The starting design is a 63-residue minibinder that lays a three-stranded sheet against a VOC domain-containing protein from Clostridium estertheticum.

Target sequence: MSVLESEFIKISTTDLQKTMKFYLNLGFETILKTFDRNANEQVAYLQFKNIIIKSNENLNANEKLGVIDISINTSDIEKTFKNCKNRGYDLSDDEIQDLSFGGTRVKFFSVRGLSEEKIEFYQKL

Starting design: MITPEEALEKYADDPDIVVFMDYDEDGNLTYIFFYRVDEDGDYSVEAIYEYEKIDGEYILIRQ

The two are predicted to dock like this:
Amino acid sequence: MSVLESEFIKISTTDLQKTMKFYLNLGFETILKTFDRNANEQVAYLQFKNIIIKSNENLNANEKLGVIDISINTSDIEKTFKNCKNRGYDLSDDEIQDLSFGGTRVKFFSVRGLSEEKIEFYQKL
Amino acid sequence: MITPEEALEKYADDPDIVVFMDYDEDGNLTYIFFYRVDEDGDYSVEAIYEYEKIDGEYILIRQ
């Protein structure tokens, strides 16, 4: 029997508490916080909608490996943008981007996470 | 004591379940997360099984 296995988004951080608060402010909740005895690391599993993040605390974390892209659907891009701006997060642009193609219209913007991950919020119109 | 294989089999035919499996650095299974997917595509926790490999066997630590 085959089992379809999904993949965690894995984020190493030098400060797990700050990372957890950052994602909480974006709408995530902590599913589980535990200690990985083999790696000797604190670990948190964070979830929002269909997005599951595994974040481990490592003082030597490589914050510059910014290959991680997270896309989050929002029903109110303007409110999401204002929240990020008011919290002083690292926004990719000063304004919400607007793209139309083939009858599809999408508004989006991105913030950079504490470990250099790219988090893109989008709203299909 | 449910084995990893038995846990996976329990949900194998449920089309609304998605599975996340986590491993330690040695490749040993540590967690199986079962999430139920609702009509909006949002996940909710159905079950979490924690395992530790002891003497070549996976032992359920927590369910």

The binder's first strand runs beside the target's N-terminal segment. Binder Phe20, Phe33 and Tyr35 cover a patch formed by target Phe8, Tyr45 and Ile52, while binder Asp22 forms a salt bridge with target Lys54. Every structure and outcome here comes from computation, and none has been checked by experiment.

Each mutant is compared with the parent sequence, the best design so far. Replacements are always in the binder.

Phe20 lies against target Ser6, Glu7, Phe8 and Ile52, and Tyr43 hydrogen-bonds through the backbone to target Gln47 and Lys49. Do Phe20Trp and Tyr43Gln make the association less stable?

Prediction: Yes, much less stable. The model finds no reliable placement for the binder. Tryptophan may crowd the site, or glutamine may cover too little of it.

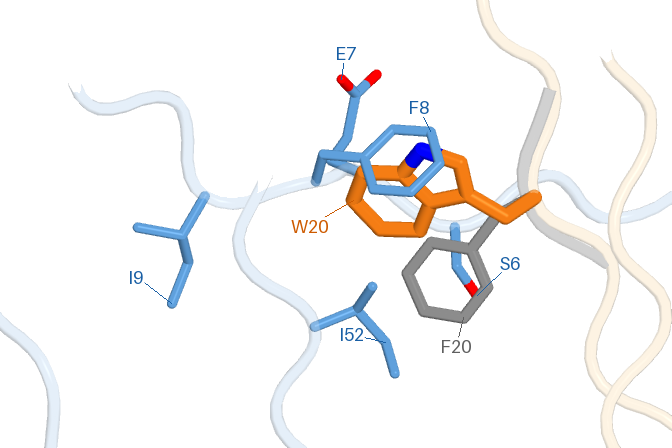
Phe20Trp overlaid on the parent's pose near target Phe8 and Ile52, with the old side chain gray, the new one orange and target residues blue. Dashes in these pictures mark polar contacts in a single prediction; the text goes by what most predictions agree on, which may be fewer bonds.

Loop residue Asp24 hydrogen-bonds to target Asn38, and Glu52 forms a salt bridge with target Arg37. Are Asp24Pro and Glu52Val favourable or unfavourable for binding?

Prediction: Unfavourable. The binding mode becomes uncertain, perhaps because neither new side chain can make those polar links.

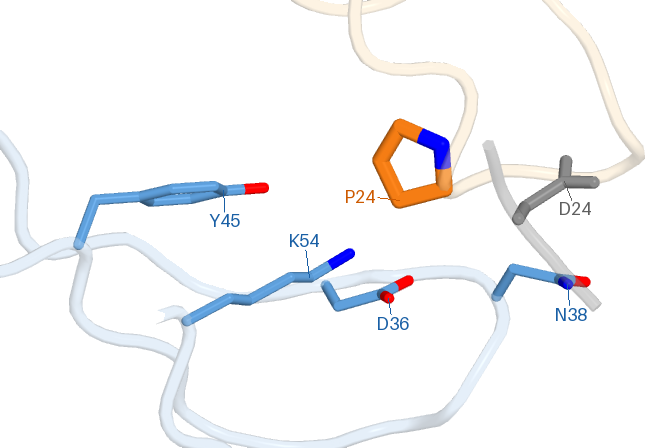
Asp24Pro beside target Asp36 and Asn38.

Return to Phe20, whose ring meets target Phe8 and Ile52. Would you expect Phe20Glu to loosen the binder's hold?

Prediction: Yes, it loosens greatly. No convincing complex emerges. Burying a carboxylate among hydrophobic side chains, close to target Glu7, is probably costly.

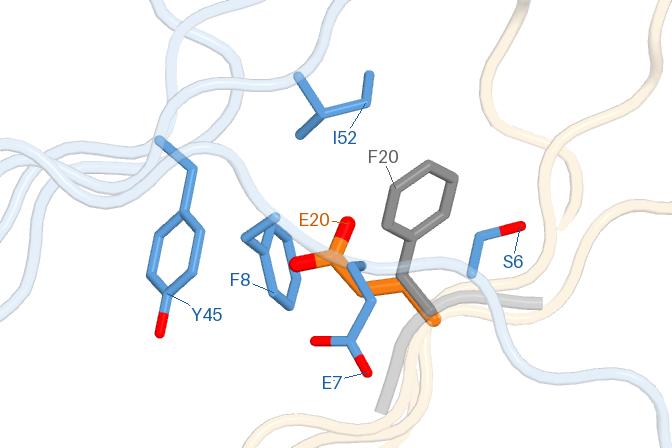
Phe20Glu overlaid on the parent's pose near target Glu7, Phe8 and Ile52.

Helix residue Glu9 has no lasting target contact, and Asp42 rests against target Lys49. Do Glu9Val and Asp42Glu destabilize the association?

Prediction: Yes, severely. The binder has no well-defined position. The contacts do not explain so large an effect, although valine is a poor helix former.

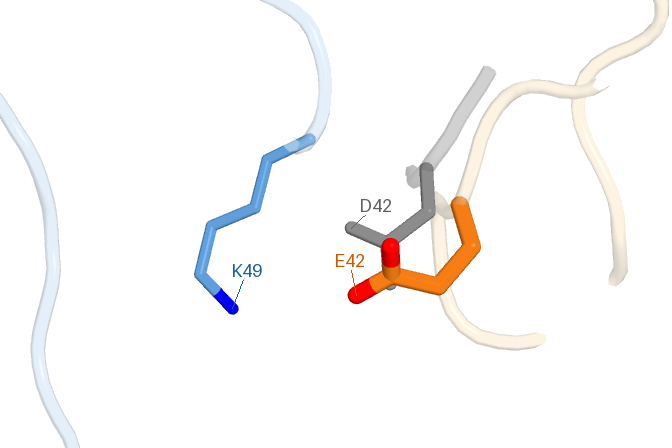
Asp42Glu overlaid on the parent's pose beside target Lys49.

Tyr35, on the second strand, contacts target Gln47 and Ile52. Is Tyr35Phe favourable or unfavourable?

Prediction: Strongly favourable, and this mutant becomes the parent sequence. Phe35 sits against target Ile31 and Ile52. A ring without a hydroxyl probably suits these isoleucines because it brings no polar group that must shed water.

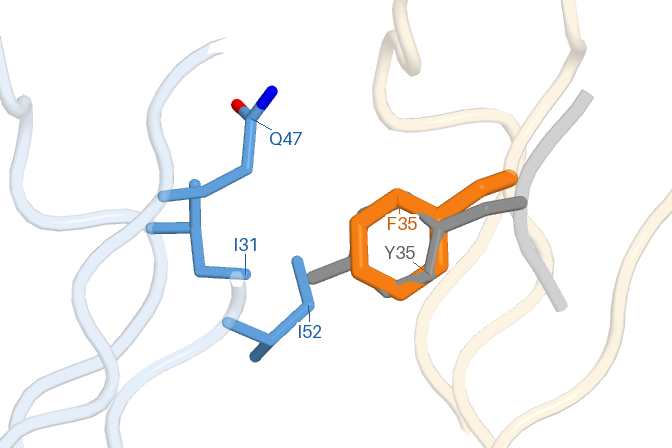
Tyr35Phe among target Ile31, Gln47 and Ile52.

Phe33 now touches target Phe8, Ile31, Leu32 and Tyr45. Would you expect Phe33Ile to loosen the hold?

Prediction: Yes, by a large margin. The model cannot place the binder with confidence. Isoleucine is hydrophobic too, but probably lacks the reach and flat face to span this patch.

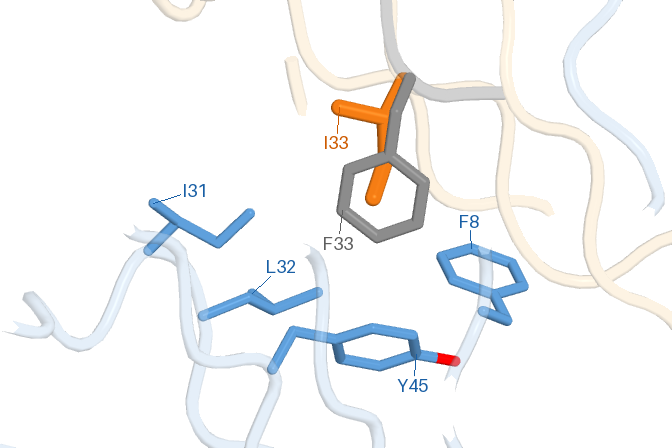
Phe33Ile with target Phe8, Ile31, Leu32 and Tyr45.

Ala12 shares a backbone hydrogen bond with target Met1, while Tyr43 bonds to target Gln47 and Lys49 and leans on Asn50. Do Ala12Val and Tyr43Ala make the association less stable?

Prediction: Yes, far less stable. No dependable arrangement remains. Alanine can still make backbone bonds, so the missing ring may matter, though valine could also disturb the helix.

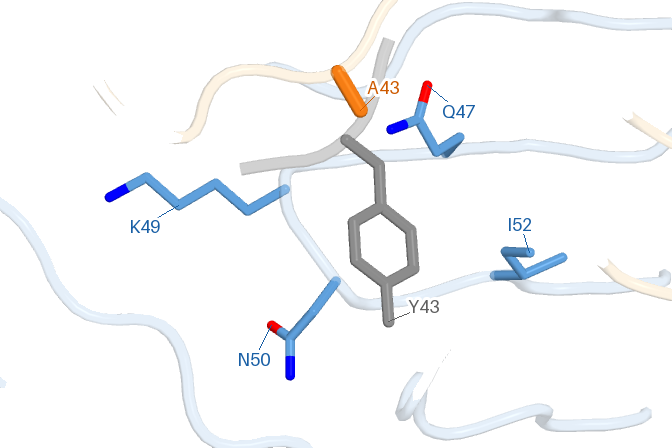
Tyr43Ala near target Gln47, Lys49 and Asn50.

Val18 touches target Leu4, Phe35 meets target Ile31 and Ile52, and Tyr43 lies along the target's Lys49 loop. Are Val18Asn, Phe35Trp and Tyr43Leu favourable or unfavourable?

Prediction: Very unfavourable. The docking is unresolved. Added polarity at 18, added bulk at 35 and a lost ring at 43 could each contribute.

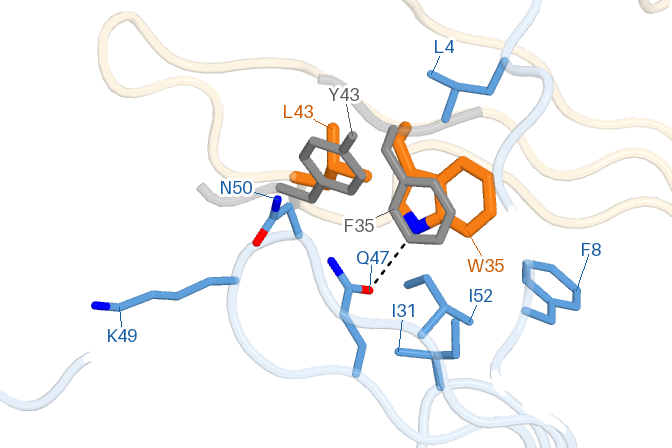
Phe35Trp and Tyr43Leu near target Ile31, Gln47, Lys49 and Ile52.

Ala12 has its backbone bond to target Met1, and Phe20 contacts target Phe8 and Ile52. Would you expect Ala12Lys and Phe20Leu to loosen the hold?

Prediction: No, the hold is about the same, and the parent stays. Lys12 only grazes target Met1, but Leu20 keeps the ring's partners. A sizeable aliphatic side chain can apparently serve here.

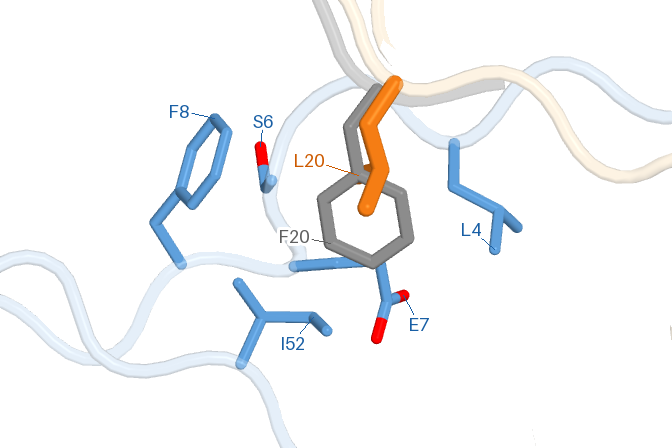
Phe20Leu beside target Phe8 and Ile52.

On the first strand, Val19 contacts target Met1 and Val3, while Met21 just brushes target Phe8. Do Val19Ala and Met21Lys make the association less stable?

Prediction: No, it becomes more stable, and both replacements enter the parent sequence. Ala19 makes backbone hydrogen bonds with target Ser2 and Leu4, and Lys21 with target Leu4 and Ser6. Lys21 also forms a salt bridge with target Glu5, to which binder Tyr23 now hydrogen-bonds. Closer strand pairing and matched charges probably help, but the replacements' shares cannot be separated.

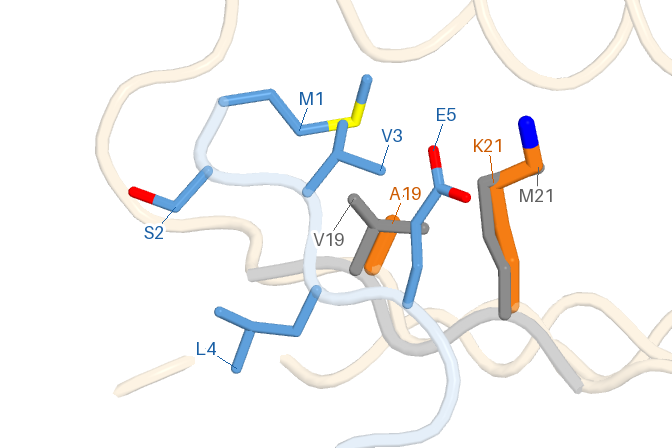
Val19Ala and Met21Lys along target Met1 to Glu5.

Leu8 touches target Met1, Asp42 rests against target Lys49, and Ile48 skims target Ile31. Are Leu8Ala, Asp42Ser and Ile48Thr favourable or unfavourable?

Prediction: Unfavourable. Ser42 still meets target Lys49, but Ala8 and Thr48 make no lasting contact, and target Met1 loses its backbone bonds to the binder. Trimming hydrophobic side chains may remove support at the interface or within the binder.

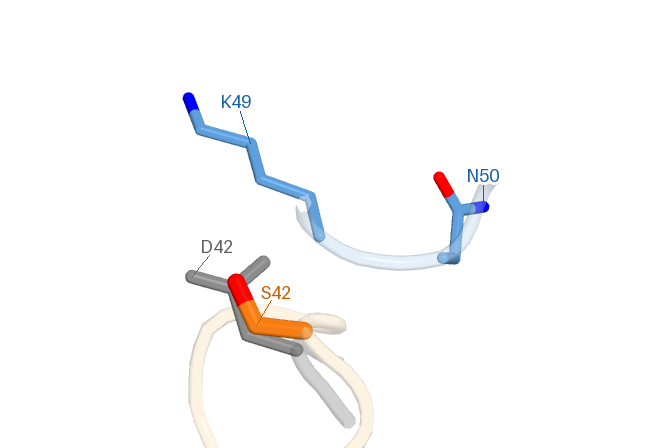
Asp42Ser near target Lys49 and Asn50.

Tyr31 contacts target Leu32 and hydrogen-bonds to Thr34, Asp42 meets target Lys49, and Ala47 has no regular partner on the target. Would you expect Tyr31Phe, Asp42Asn and Ala47Gly to loosen the hold?

Prediction: No, they tighten it, and all three join the parent sequence. Phe31 stays against target Leu32 and Thr34 without the hydrogen bond, Asn42 hardly reaches target Lys49, and Gly47 remains out of contact. Elsewhere, Ala19 gains a backbone bond to target Ser6 and Phe35 reaches target Gln47, while bonds to target Met1 disappear. The binder may seat better overall, with no single replacement clearly responsible.

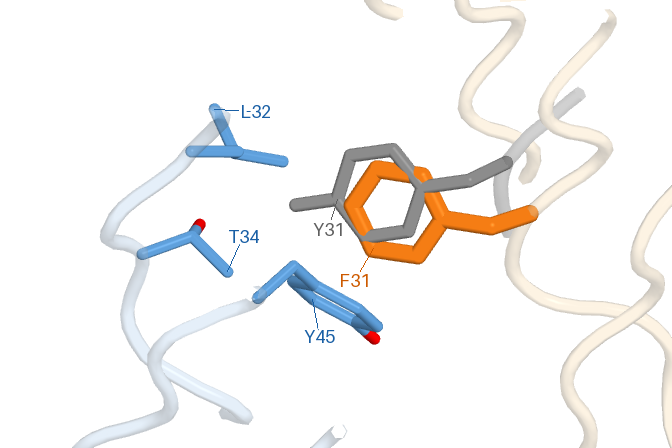
Tyr31Phe beside target Leu32 and Thr34.

Ala12 lightly touches the target's N-terminus, Val18 contacts target Leu4 and Glu5, and Ala19 pairs with the backbone of target Leu4 and Ser6. Do Ala12Lys, Val18Phe and Ala19Val destabilize the association?

Prediction: Yes, greatly. Lys12 and Val19 keep the old contacts, but Phe18 loses target Glu5 and Phe35 loses target Gln47. Extra bulk along the paired strand may be awkward, though these small changes explain little.

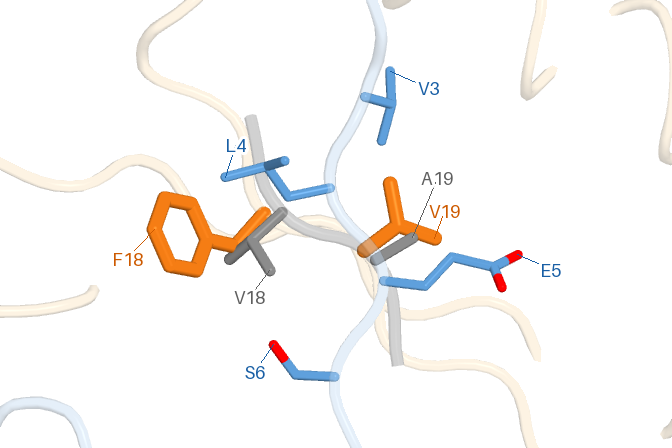
Ala19Val and Val18Phe along target Val3 to Ser6.

Phe20 spans target Ser6, Glu7, Phe8 and Ile52, while Asn42 is only just in reach of target Lys49. Are Phe20Val and Asn42Phe favourable or unfavourable?

Prediction: Unfavourable. Phe42 lies against target Lys49, but Val20 touches only target Leu4 and Phe8, and Ala19 loses its bond to target Ser6. Valine may be too short to reach target Ile52.

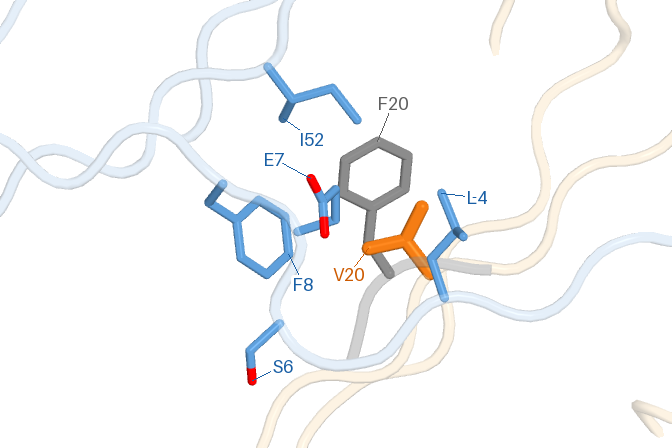
Phe20Val near target Leu4, Phe8 and Ile52.

Phe20 has those same partners, and Tyr23 makes slight contact with target Lys54. Would you expect Phe20Leu and Tyr23Pro to loosen the hold?

Prediction: Yes, it loosens sharply. Leu20 leaves target Ile52, Pro23 meets target Glu5, and the Lys21 salt bridge breaks. Leucine was tolerated in an earlier parent, so suspicion falls on proline, which lacks a backbone NH and can distort a strand.

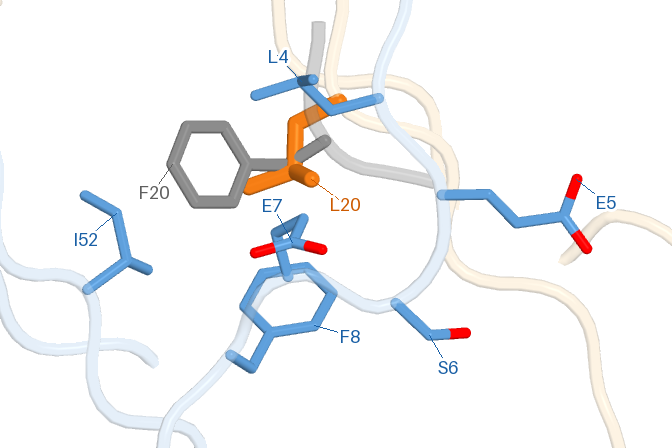
Phe20Leu with target Leu4 to Phe8 and Ile52.

Tyr11 grazes target Val3, while Asp22 touches target Phe8, hydrogen-bonds to Tyr45 and pairs with Lys54. Do Tyr11Phe and Asp22Glu make the association less stable?

Prediction: Yes, less stable. Phe11 brushes target Met1, and Glu22 keeps the polar links and adds one to target Ser6. However, Phe20 loses target Glu7 and Ile52, so the longer acid may push the strand out of place.

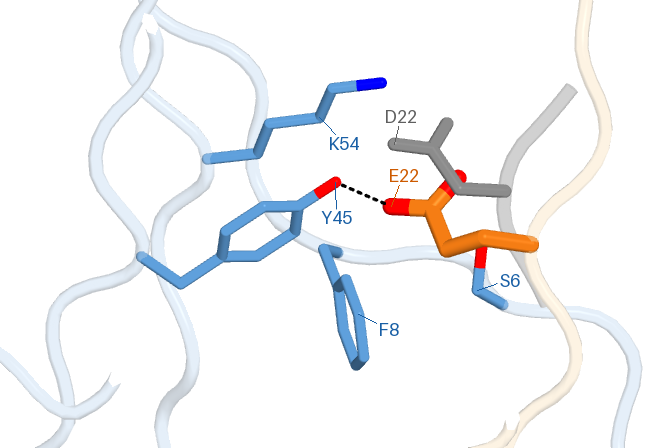
Asp22Glu among target Ser6, Phe8, Tyr45 and Lys54.

Tyr11 and Ala12 skim the target's N-terminal residues, and Phe35 covers target Ile31, Gln47 and Ile52. Are Tyr11Ile, Ala12Leu and Phe35Asn favourable or unfavourable?

Prediction: Highly unfavourable. The model settles on no trustworthy complex. A small polar amide seems ill suited to the isoleucines, although the helix replacements may contribute.

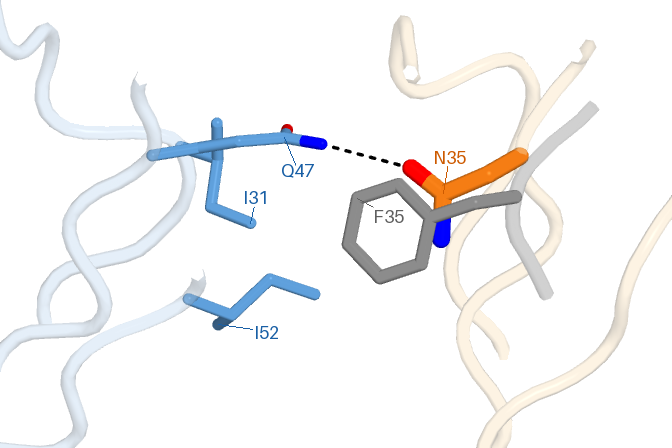
Phe35Asn near target Ile31, Gln47 and Ile52.

Ala19 pairs with target Leu4 and Ser6, while Phe20 and Phe35 both meet target Ile52. Would you expect Ala19Val, Phe20Leu and Phe35Leu to loosen the hold?

Prediction: Yes, very much. Val19 touches only target Met1 and lacks the backbone bonds, Leu20 loses target Glu7, and Leu35 retains only target Ile52. Poorer pairing and thinner hydrophobic cover probably combine.

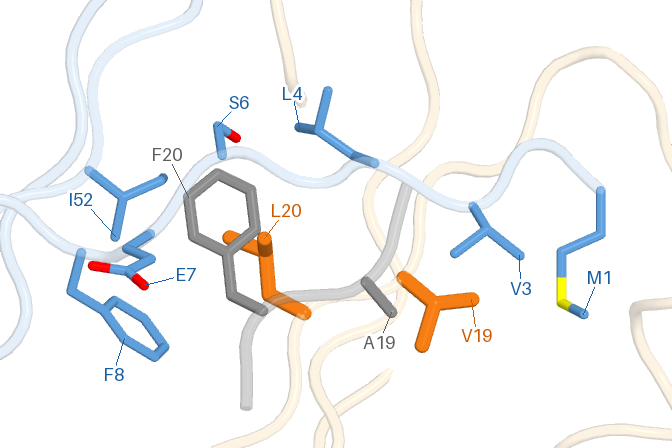
Phe20Leu and Ala19Val near target Met1, Ser6, Phe8 and Ile52.

Lys21 forms a salt bridge with target Glu5, and Phe33 contacts target Phe8, Ile31, Leu32 and Tyr45. Do Lys21Leu and Phe33Trp make the association less stable?

Prediction: Yes, much less stable. Leu21 touches target Glu5 and bonds to the backbone of Ser6, but cannot pair charges. Trp33 keeps its partners, while Phe35 loses target Gln47. The missing charge, the larger ring or both may be responsible.

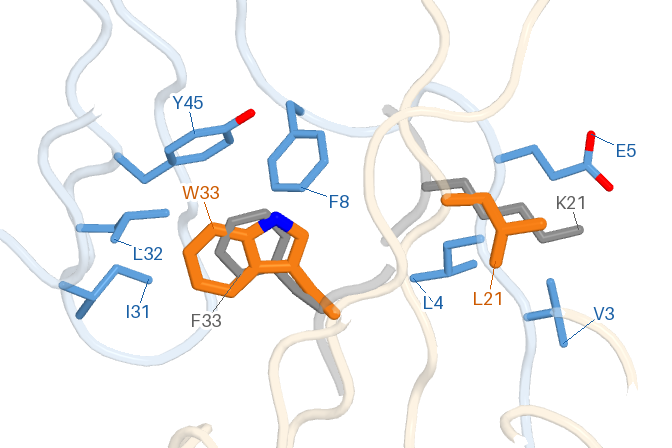
Phe33Trp and Lys21Leu near target Glu5, Phe8, Leu32 and Tyr45.

The best design overall carries Val19Ala, Met21Lys, Tyr31Phe, Tyr35Phe, Asp42Asn and Ala47Gly. It is predicted to bind far better than the starting design, with a confidently modelled interface.

Final design: MITPEEALEKYADDPDIVAFKDYDEDGNLTFIFFFRVDEDGNYSVEGIYEYEKIDGEYILIRQ

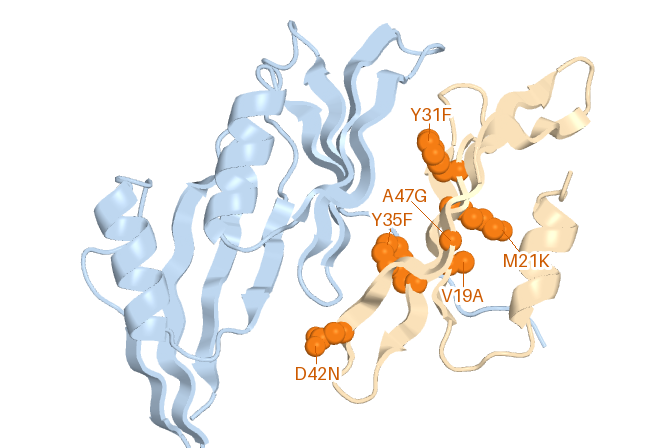
The whole final complex, with the target pale blue, the binder pale orange and side chains that differ from the start as orange spheres.

What does this target want from a binder? The predictions favour phenylalanines at binder positions 20, 33 and 35, covering target Phe8, Ile31, Tyr45 and Ile52, with another at 31 against target Leu32. Single replacements give the clearest evidence: phenylalanine is preferred to glutamate at 20, isoleucine at 33 and tyrosine at 35. Leucine can stand in at 20 in at least one setting.

Around this core, the predictions favour a first strand paired with the target's N-terminal backbone, with valine at 18, alanine at 19, lysine at 21 facing target Glu5, and aspartate at 22 facing target Tyr45 and Lys54. They also favour keeping Tyr43 beside the target's Lys49 loop. These preferences are less certain because they come from combined replacements. The models argue against polar or charged groups in the hydrophobic patch and, more tentatively, against tryptophan there, proline at 23 or 24, and extra bulk at 18 and 19.